Target, a TfoX/Sxy family protein from Acuticoccus: MDEADLQDLFAPFGPVTVNRMFGGKGVWADGVMIALVAYGELYMKTDAANAPMFEGEAPFSFRRGEKTITTNLVKLPAACFDDADMLVRYAASSLEAARRSAAKKPPRRARRGVRKER

Starting nanobody: QVQLQESGGGLVQAGGSLRLSCAASGRTDSIINMGWFRQAPGTEREFVAAIRWSSGRTYYADSVKGRFTISIDKAKNTVYLQMNSLKPEDTAVYYCAALVVLEDGDVGIYWGQGTQVTVSS

Predicted complex (target, then binder):
């Protein structure tokens, strides 16, 4: 799945940026990563709020030694490739999950001095 | 959770070689891939090379294939970039990067501070 395929897929949702992510591709909207292409599959960002929408879909996981490590990236349902309204709902849910994840990161500190309100 | 420290940058004549190192510390058991990106002034950061921690599988940008080699020493949690046949267009700040799984299952990227590589003609 190349960059043009990804931009065509997400077009009903809105503009996305695609970049090379080591051996795969990251899909970005509004400055946050909403999806990852790995091993020929497209995985969407999830969290507790949107995980029920992805029930039954496989998460991106890998082995590290004897452990299996499972991520919050979950395969996009196959129906989304042929249903733009469904694609929009799923992509929007992944954008919201990515925004919630970004909001957990520490804000800039007073070292900058100019941005004190928010 | 993961800290990355680059070393090995410097000034070299065209046709020369350099070897970059990137040592990872902290939660290194969460690393999926490590790799190198580079950025020249006035350009976007571009992918150079990557290695999958678990399998050792390697990936290269077309512009460096056959000239650069990425490798890993798992015992030292260190990734290397051997850069041969260097060209002036390889001049850039080289960043080590790690793709990692965070505590809640999120996937994130940690970046090193960067090391300057300058190739003179």
């Amino acid at each position: 799945m190349d960059e043009a395929d990804l931009q065509d897929l997400f077009a009903p949702f809105g503009p996305v940026t695609v970049n090379r992510m080591f051996g795969g591709k990251g899909v970005w909207a509004d400055g946050v990563m909403i999806a990852l292409v790995a091993y020929g599959e497209l995985y969407m960002k999830t969290d507790a709020a949107n995980a029920p929408m992805f029930e039954g879909e496989a998460p991106f996981s890998f082995r590290r030694g004897e452990k299996t490590i499972t991520t919050n990236l979950v395969k996009l349902p196959a129906a989304c490739f042929d249903d733009a309204d469904m694609l929009v709902r799923y992509a929007a849910s992944s954008l919201e999950a990515a925004r919630r994840s970004a909001a957990k990161k520490p804000p800039r500190r007073a070292r900058r001095g100019v941005r004190k309100e928010r | 959770q993961v800290q990355l420290q680059e070393s090995g940058g410097g000034l070299v004549q065209a046709g020369g070689s350099l070897r970059l190192s990137c040592a990872a510390s902290g939660r290194t058991d969460s690393i999926i891939n490590m790799g190198w990106f580079r950025q020249a002034p006035g350009t976007e950061r571009e992918f150079v090379a990557a290695i999958r921690w678990s399998s050792g599988r390697t990936y290269y940008a077309d512009s460096v294939k056959g000239r650069f080699t990425i490798s890993i020493d798992k015992a030292k949690n260190t990734v290397y970039l051997q850069m041969n046949s260097l060209k002036p267009e390889d001049t850039a700040v080289y960043y080590c990067a790690a793709l990692v799984v965070l505590e809640d299952g999120d996937v994130g990227i940690y970046w090193g501070q960067g090391t300057q590589v300058t190739v003179s003609s």

The site spans target strands carrying R20, M21, K45, F62, R64 and L73, loops carrying F22, Y39, T71 and N72, and helix residues S101 and K104. The starting binder surrounds target F22 with framework and CDR side chains, while CDR1 meets target R64 and CDR3 runs alongside target T71 and N72. Numbering is sequential along each chain, not by an antibody scheme. All structures and binding outcomes here are computed, not measured.

Each variant swaps binder residues in the best design so far and is compared with it. Only improvements carry forward.

Problem: If I swap R to S at position 52 (CDR2) and L to R at position 99 (CDR3), does predicted binding go down?

Solution: Yes, it drops. Binder R52 hydrogen-bonds to target Y39 and rests against it, whereas serine hardly reaches it. R99 still lies against target F22, but brings a charge where leucine offered only hydrocarbon. Either swap could be responsible.

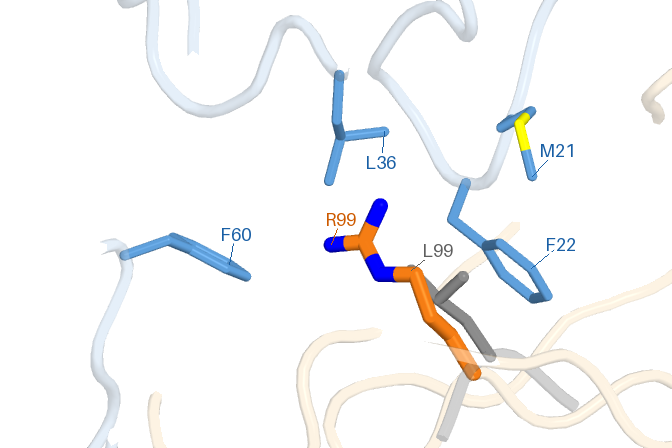
L to R at position 99 near target M21, F22, L36 and F60, with the old side chain gray, the new one orange and target residues blue. Only one of the repeated predictions is pictured each time, with dashes for its possible hydrogen bonds; a bond that most other predictions lack is treated as absent in the text.

Problem: Consider S to I at position 30 (CDR1) with L to M at position 99. Do they raise, lower or preserve predicted binding?

Solution: They raise it, and both carry forward. Binder residue 30 only grazes target R64 either way, and methionine takes over leucine's contact with target F22 as the pose shifts. A flexible, nonpolar chain may suit that ring, but the contacts do not single out either swap.

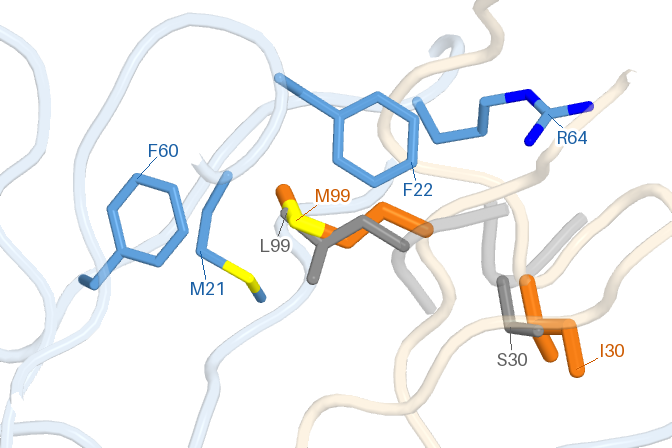
L to M at position 99 and S to I at position 30, with target M21, F22, F60 and R64.

Problem: Do G to D at position 105 and G to R at position 108, both in CDR3, disrupt the modelled association?

Solution: Yes, it is disrupted. Binder D105 keeps glycine's backbone hydrogen bond with target N72 and adds contact with target T70 and T71. R108 merely brushes the target around K104 and K105, where like charges may repel. The binder moves, gaining some contacts and losing others.

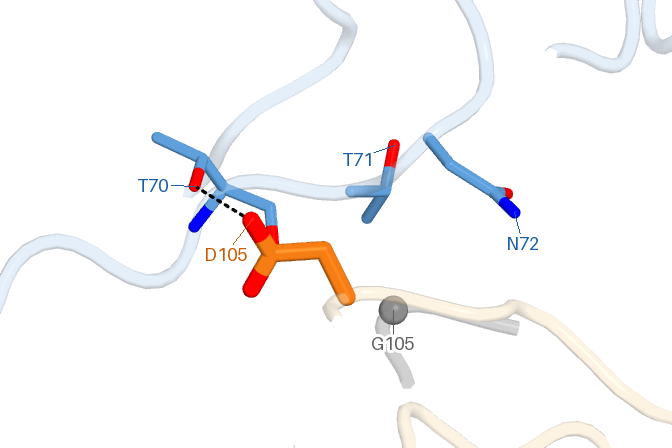
G to D at position 105, with target T70, T71 and N72.

Problem: Is the target predicted to be bound less tightly after I to L at position 31 (CDR1) and R to Y at position 52?

Solution: No, about equally tightly. The bond from binder residue 31 to target R64 uses the backbone and survives. Y52 loses arginine's hydrogen bond to target Y39 but still lies against it, joined by binder R57 in a shifted pose, which may compensate.

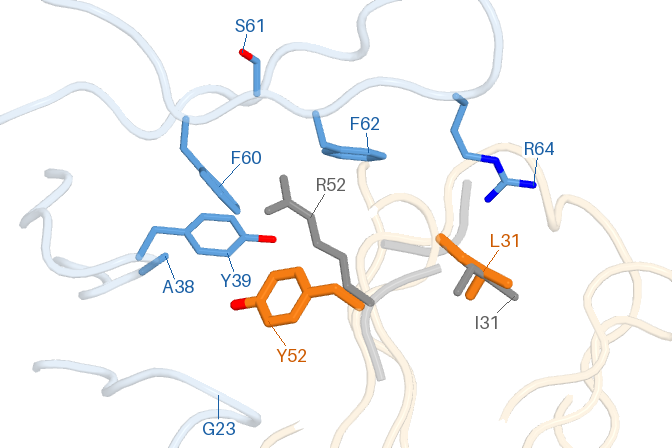
R to Y at position 52 and I to L at position 31, with target Y39, F62 and R64.

Problem: How do G to H at position 105 and I to Y at position 109 (CDR3) alter predicted recognition?

Solution: It worsens greatly. Binder H105 keeps the backbone bond with target N72 and adds a hydrogen bond to the backbone of target T70. Y109 touches target M21 and F22, as isoleucine does. These contacts do not explain the loss.

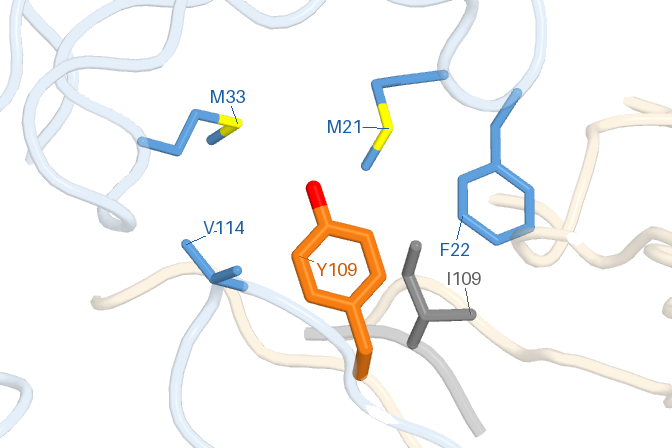
I to Y at position 109, with target M21, F22, M33 and V114.

Problem: If I introduce A to L at position 50 (CDR2) and I to W at position 109, does computed binding go down?

Solution: Yes, steeply, and the binder can no longer be placed reliably. Binder A50 and I109 both border target F22, so enlarging them together may leave too little room for its ring.

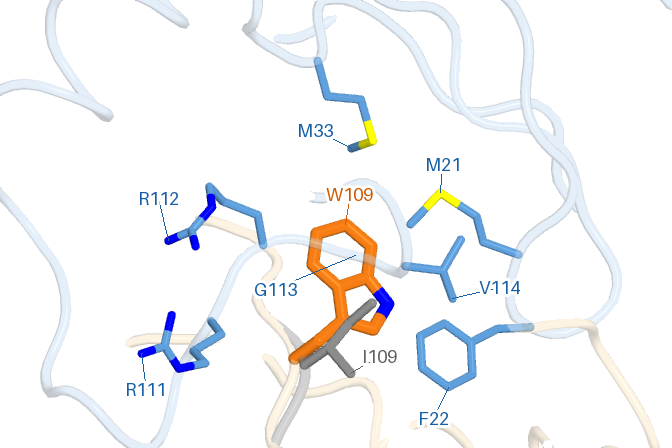
I to W at position 109, with target M21, F22, M33 and R112.

Problem: Consider R to M at position 52 with D to H at position 106 (CDR3). Is predicted binding raised, lowered or preserved?

Solution: It is lowered. Binder M52 scarcely meets target Y39. In a shifted pose, H106 hydrogen-bonds to target K45, N72 and S101, but aspartate's salt bridges with target K45 and K105 are gone. Both losses could contribute.

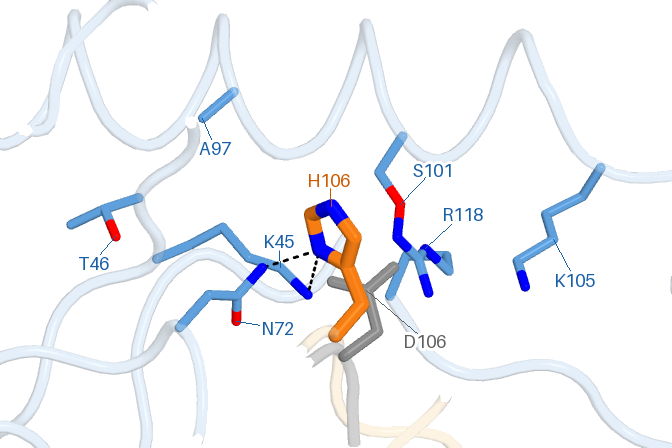
D to H at position 106, with target K45, N72, S101 and K105.

Problem: Does Y to E at position 59 (CDR2) disrupt the predicted association?

Solution: Yes, it is disrupted. Binder Y59 rests on target G23. Glutamate keeps that contact, hydrogen-bonds to the same residue's backbone and forms a salt bridge with target R20. Perhaps these bonds cannot repay the loss of a broad ring and the cost of taking a charge out of water.

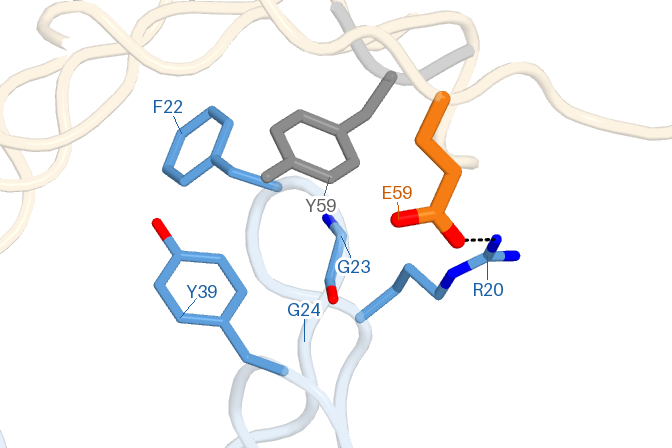
Y to E at position 59, with target R20, F22 and G23.

Problem: Will the modelled hold on the target loosen after D to S at position 106?

Solution: Yes, it loosens. Serine loses both of aspartate's salt bridges and its hydrogen bonds to target N72 and S101. The pose shifts, and two CDR1 backbone bonds to target R64 disappear. Binder D104 picks up target K45, apparently without replacing the acid at 106.

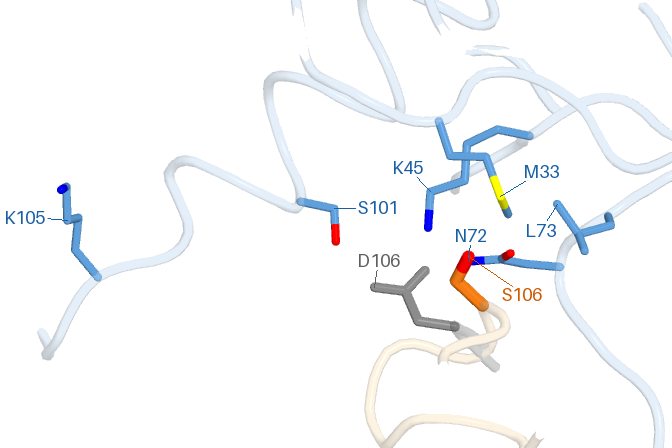
D to S at position 106, with target K45, N72, S101 and K105.

Problem: How do M to G at position 34 (CDR1) and I to L at position 109 change computed recognition?

Solution: It worsens. Binder residue 34 stays marginal to target F22, and L109 retains target M21 and F22. Glycine may remove internal support from the nanobody, or leucine's branching may fit less well; the contacts cannot decide.

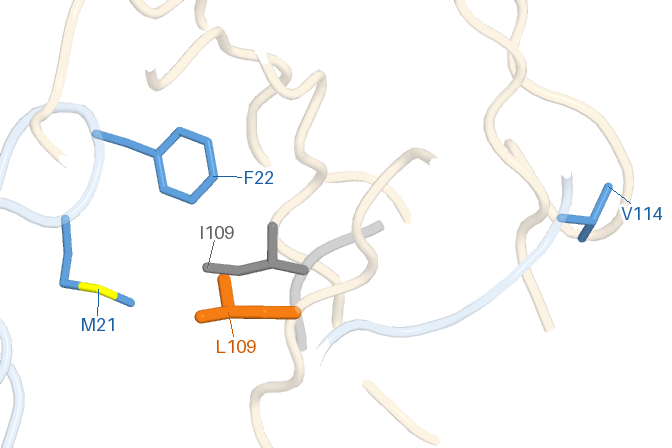
I to L at position 109, with target M21, F22 and V114.

Problem: If I swap only M to I at position 34, does predicted binding go down?

Solution: No, it goes up, and the swap carries forward. Neither side chain does more than skim target F22, but binder I32 gains contact with target F60. The benefit is probably indirect, with the branched isoleucine perhaps steadying CDR1.

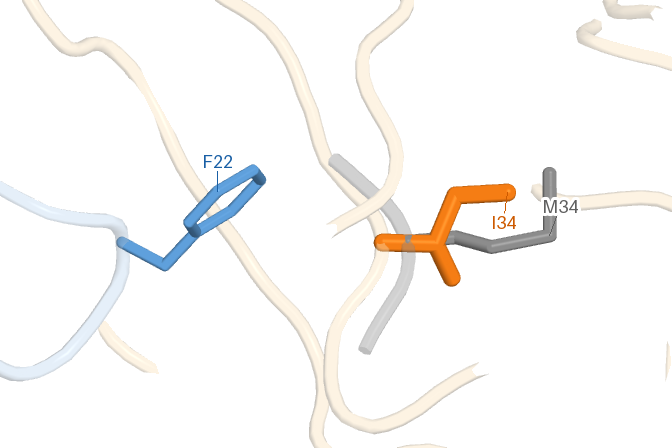
M to I at position 34, with target F22.

Problem: Consider M to F at position 99 with I to F at position 109. Do they raise, lower or preserve modelled binding?

Solution: They lower it sharply. Both new rings touch target F22, and binder F109 trades target R112 for W28. The pose shifts, costing packing against target F60, Y39 and R64. Two rigid rings may crowd the space around target F22.

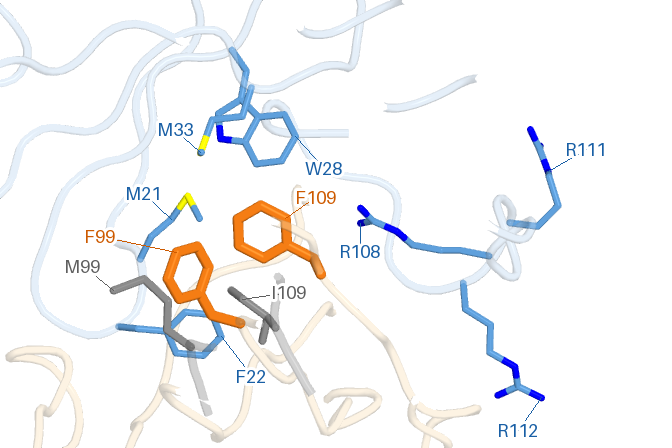
I to F at position 109 and M to F at position 99, with target M21, F22, W28 and R112.

Problem: Does I to W at position 109, on its own, disrupt the computed association?

Solution: Yes, severely. Tryptophan keeps isoleucine's contacts with target M21 and F22 and loses only target R112. Every variant with a ring here has fared much worse, which suggests that this spot suits a compact aliphatic side chain.

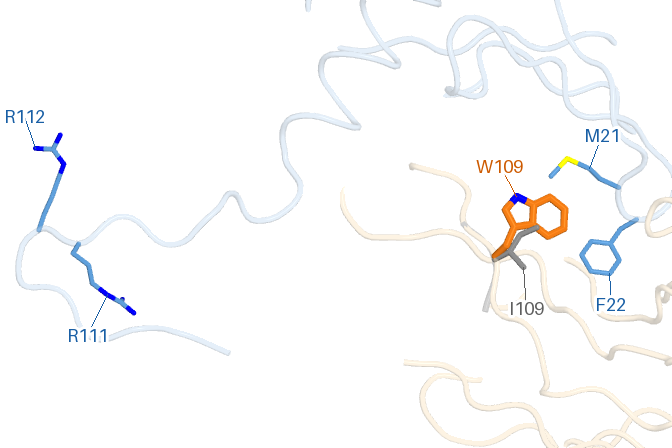
I to W at position 109, with target M21, F22, R111 and R112.

Problem: Is the target expected to be bound less tightly after I to D at position 31 and Y to L at position 59?

Solution: Yes, far less tightly. The binder moves, and its residues 28 and 31 lose their backbone bonds to target R64. L59 only grazes target G23, where tyrosine rests. This fits a preference for a ring at 59, though D31 may share the blame.

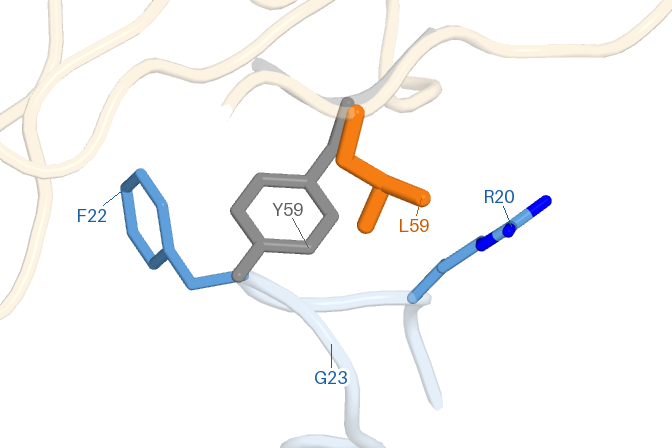
Y to L at position 59, with the old binder laid onto the new pose near target R20, F22 and G23.

Problem: How do T to Q at position 28 (CDR1) and D to Q at position 106 alter predicted recognition?

Solution: It worsens. The pose shifts and binder Q28 loses threonine's backbone bond to target R64. Q106 hydrogen-bonds to target K45 and the backbone of target T46, but a neutral amide cannot form aspartate's salt bridges. Either loss may matter.

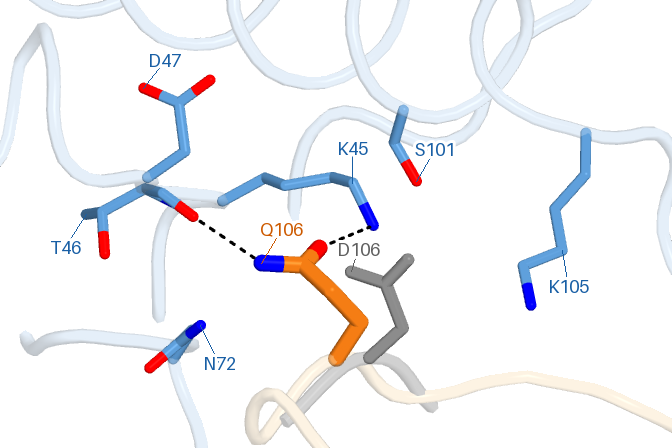
D to Q at position 106, with target K45, T46, N72 and K105.

Problem: If I introduce N to D at position 33 (CDR1), does modelled binding go down?

Solution: No, it holds about steady, so the swap is not kept. Aspartate is similar in shape to asparagine and sits against target F22 as before. Binder R57 gains contact with target Y39, with no clear benefit.

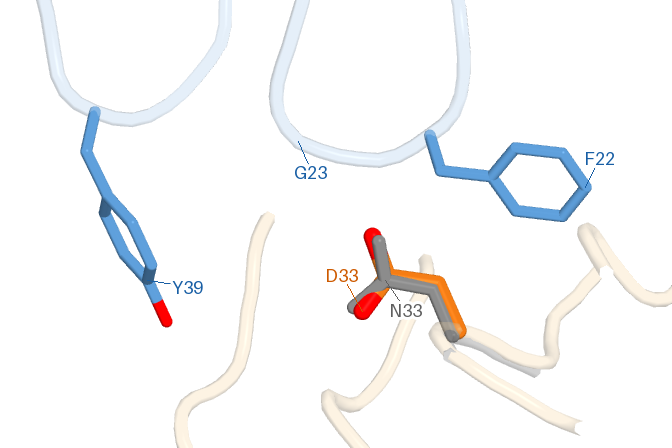
N to D at position 33, with target F22, G23 and Y39.

Problem: Consider D to T at position 106. Does it raise, lower or preserve computed binding?

Solution: It lowers it. Threonine keeps the hydrogen bond to target N72 but loses the one to target S101 and both salt bridges. All the replacements tried here give up the negative charge, suggesting that the target's lysines favor an acid.

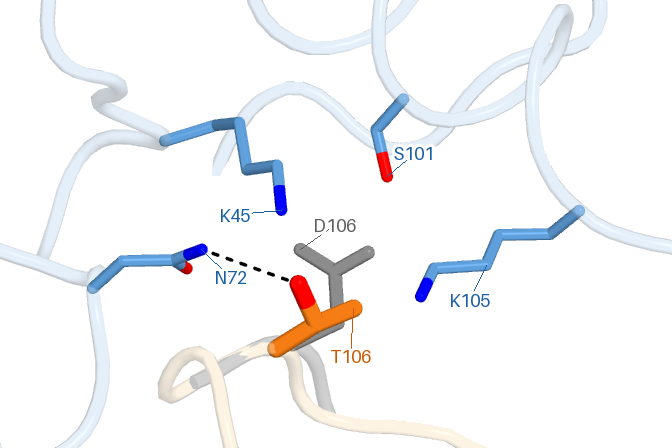
D to T at position 106, with target K45, N72, S101 and K105.

Problem: Does G to Q at position 108 disrupt the predicted association?

Solution: No, it is promoted, and the swap carries forward. Glycine makes no lasting contact, whereas glutamine hydrogen-bonds to both the backbone and side chain of target S101 and lies against target K105. The pose shifts, trading some contacts and giving binder D106 a salt bridge with target K104. A neutral amide may suit this lysine-rich patch better than the arginine tried earlier.

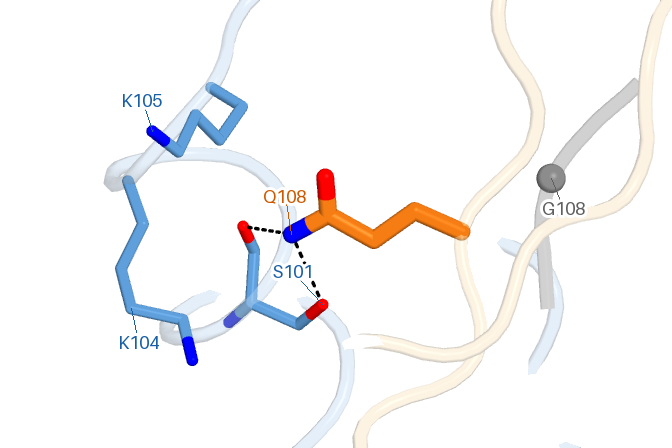
G to Q at position 108, with target S101, K104 and K105.

Problem: Is the target predicted to be bound less tightly after I to S at position 30 and N to D at position 33?

Solution: No, more tightly, and both swaps are kept. Restoring serine removes a glancing contact with target R64, while binder D33 stays against target F22. Binder D29 now packs against target R64, and binder I32 regains target F60. CDR1 may be settling better, but neither swap is tested alone in this background.

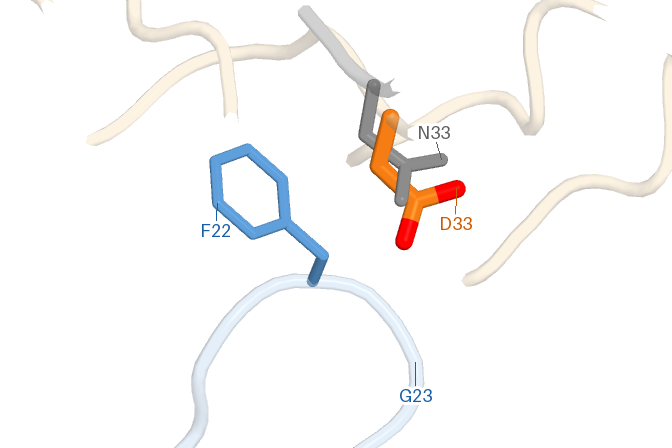
N to D at position 33, with target F22 and G23.

This last variant is the best overall: QVQLQESGGGLVQAGGSLRLSCAASGRTDSIIDIGWFRQAPGTEREFVAAIRWSSGRTYYADSVKGRFTISIDKAKNTVYLQMNSLKPEDTAVYYCAAMVVLEDGDVQIYWGQGTQVTVSS

It differs from the start by N to D at position 33, M to I at position 34, L to M at position 99 and G to Q at position 108. It is predicted to bind far better, with a confidently modelled interface.

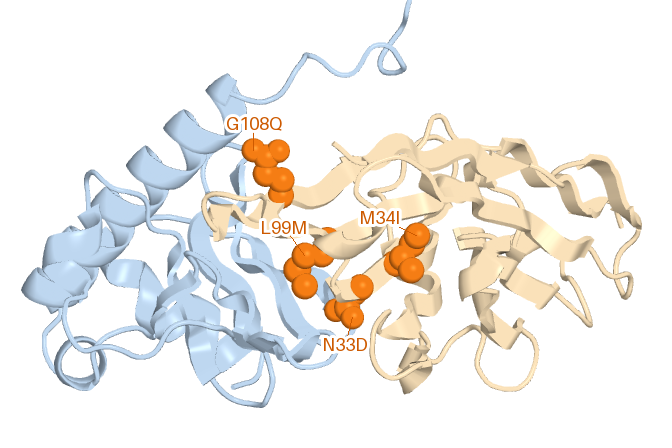
The final complex, with the target pale blue, the binder pale orange and side chains that differ from the start as orange spheres.

The predictions favor a largely nonpolar pocket for target F22, lined by binder F37, F47, A50, Y59, A97 and M99, with I109 against target M21. Binder I32, V101 and V107 extend this packing over target F60, F62, I69, T71 and L73, and isoleucine at 34 seems to help indirectly. On the polar side, they favor aspartate at 106 for the target's lysines, glutamine at 108 for target S101, and a side chain at 52 that reaches target Y39. Glycine at 105 suffices for the backbone bond with target N72.

They disfavor rings at 109, loss of the charge at 106 and replacement of the tyrosine at 59. Paired swaps also counsel caution about added bulk at 50 and 105, and about charge or a ring at 99.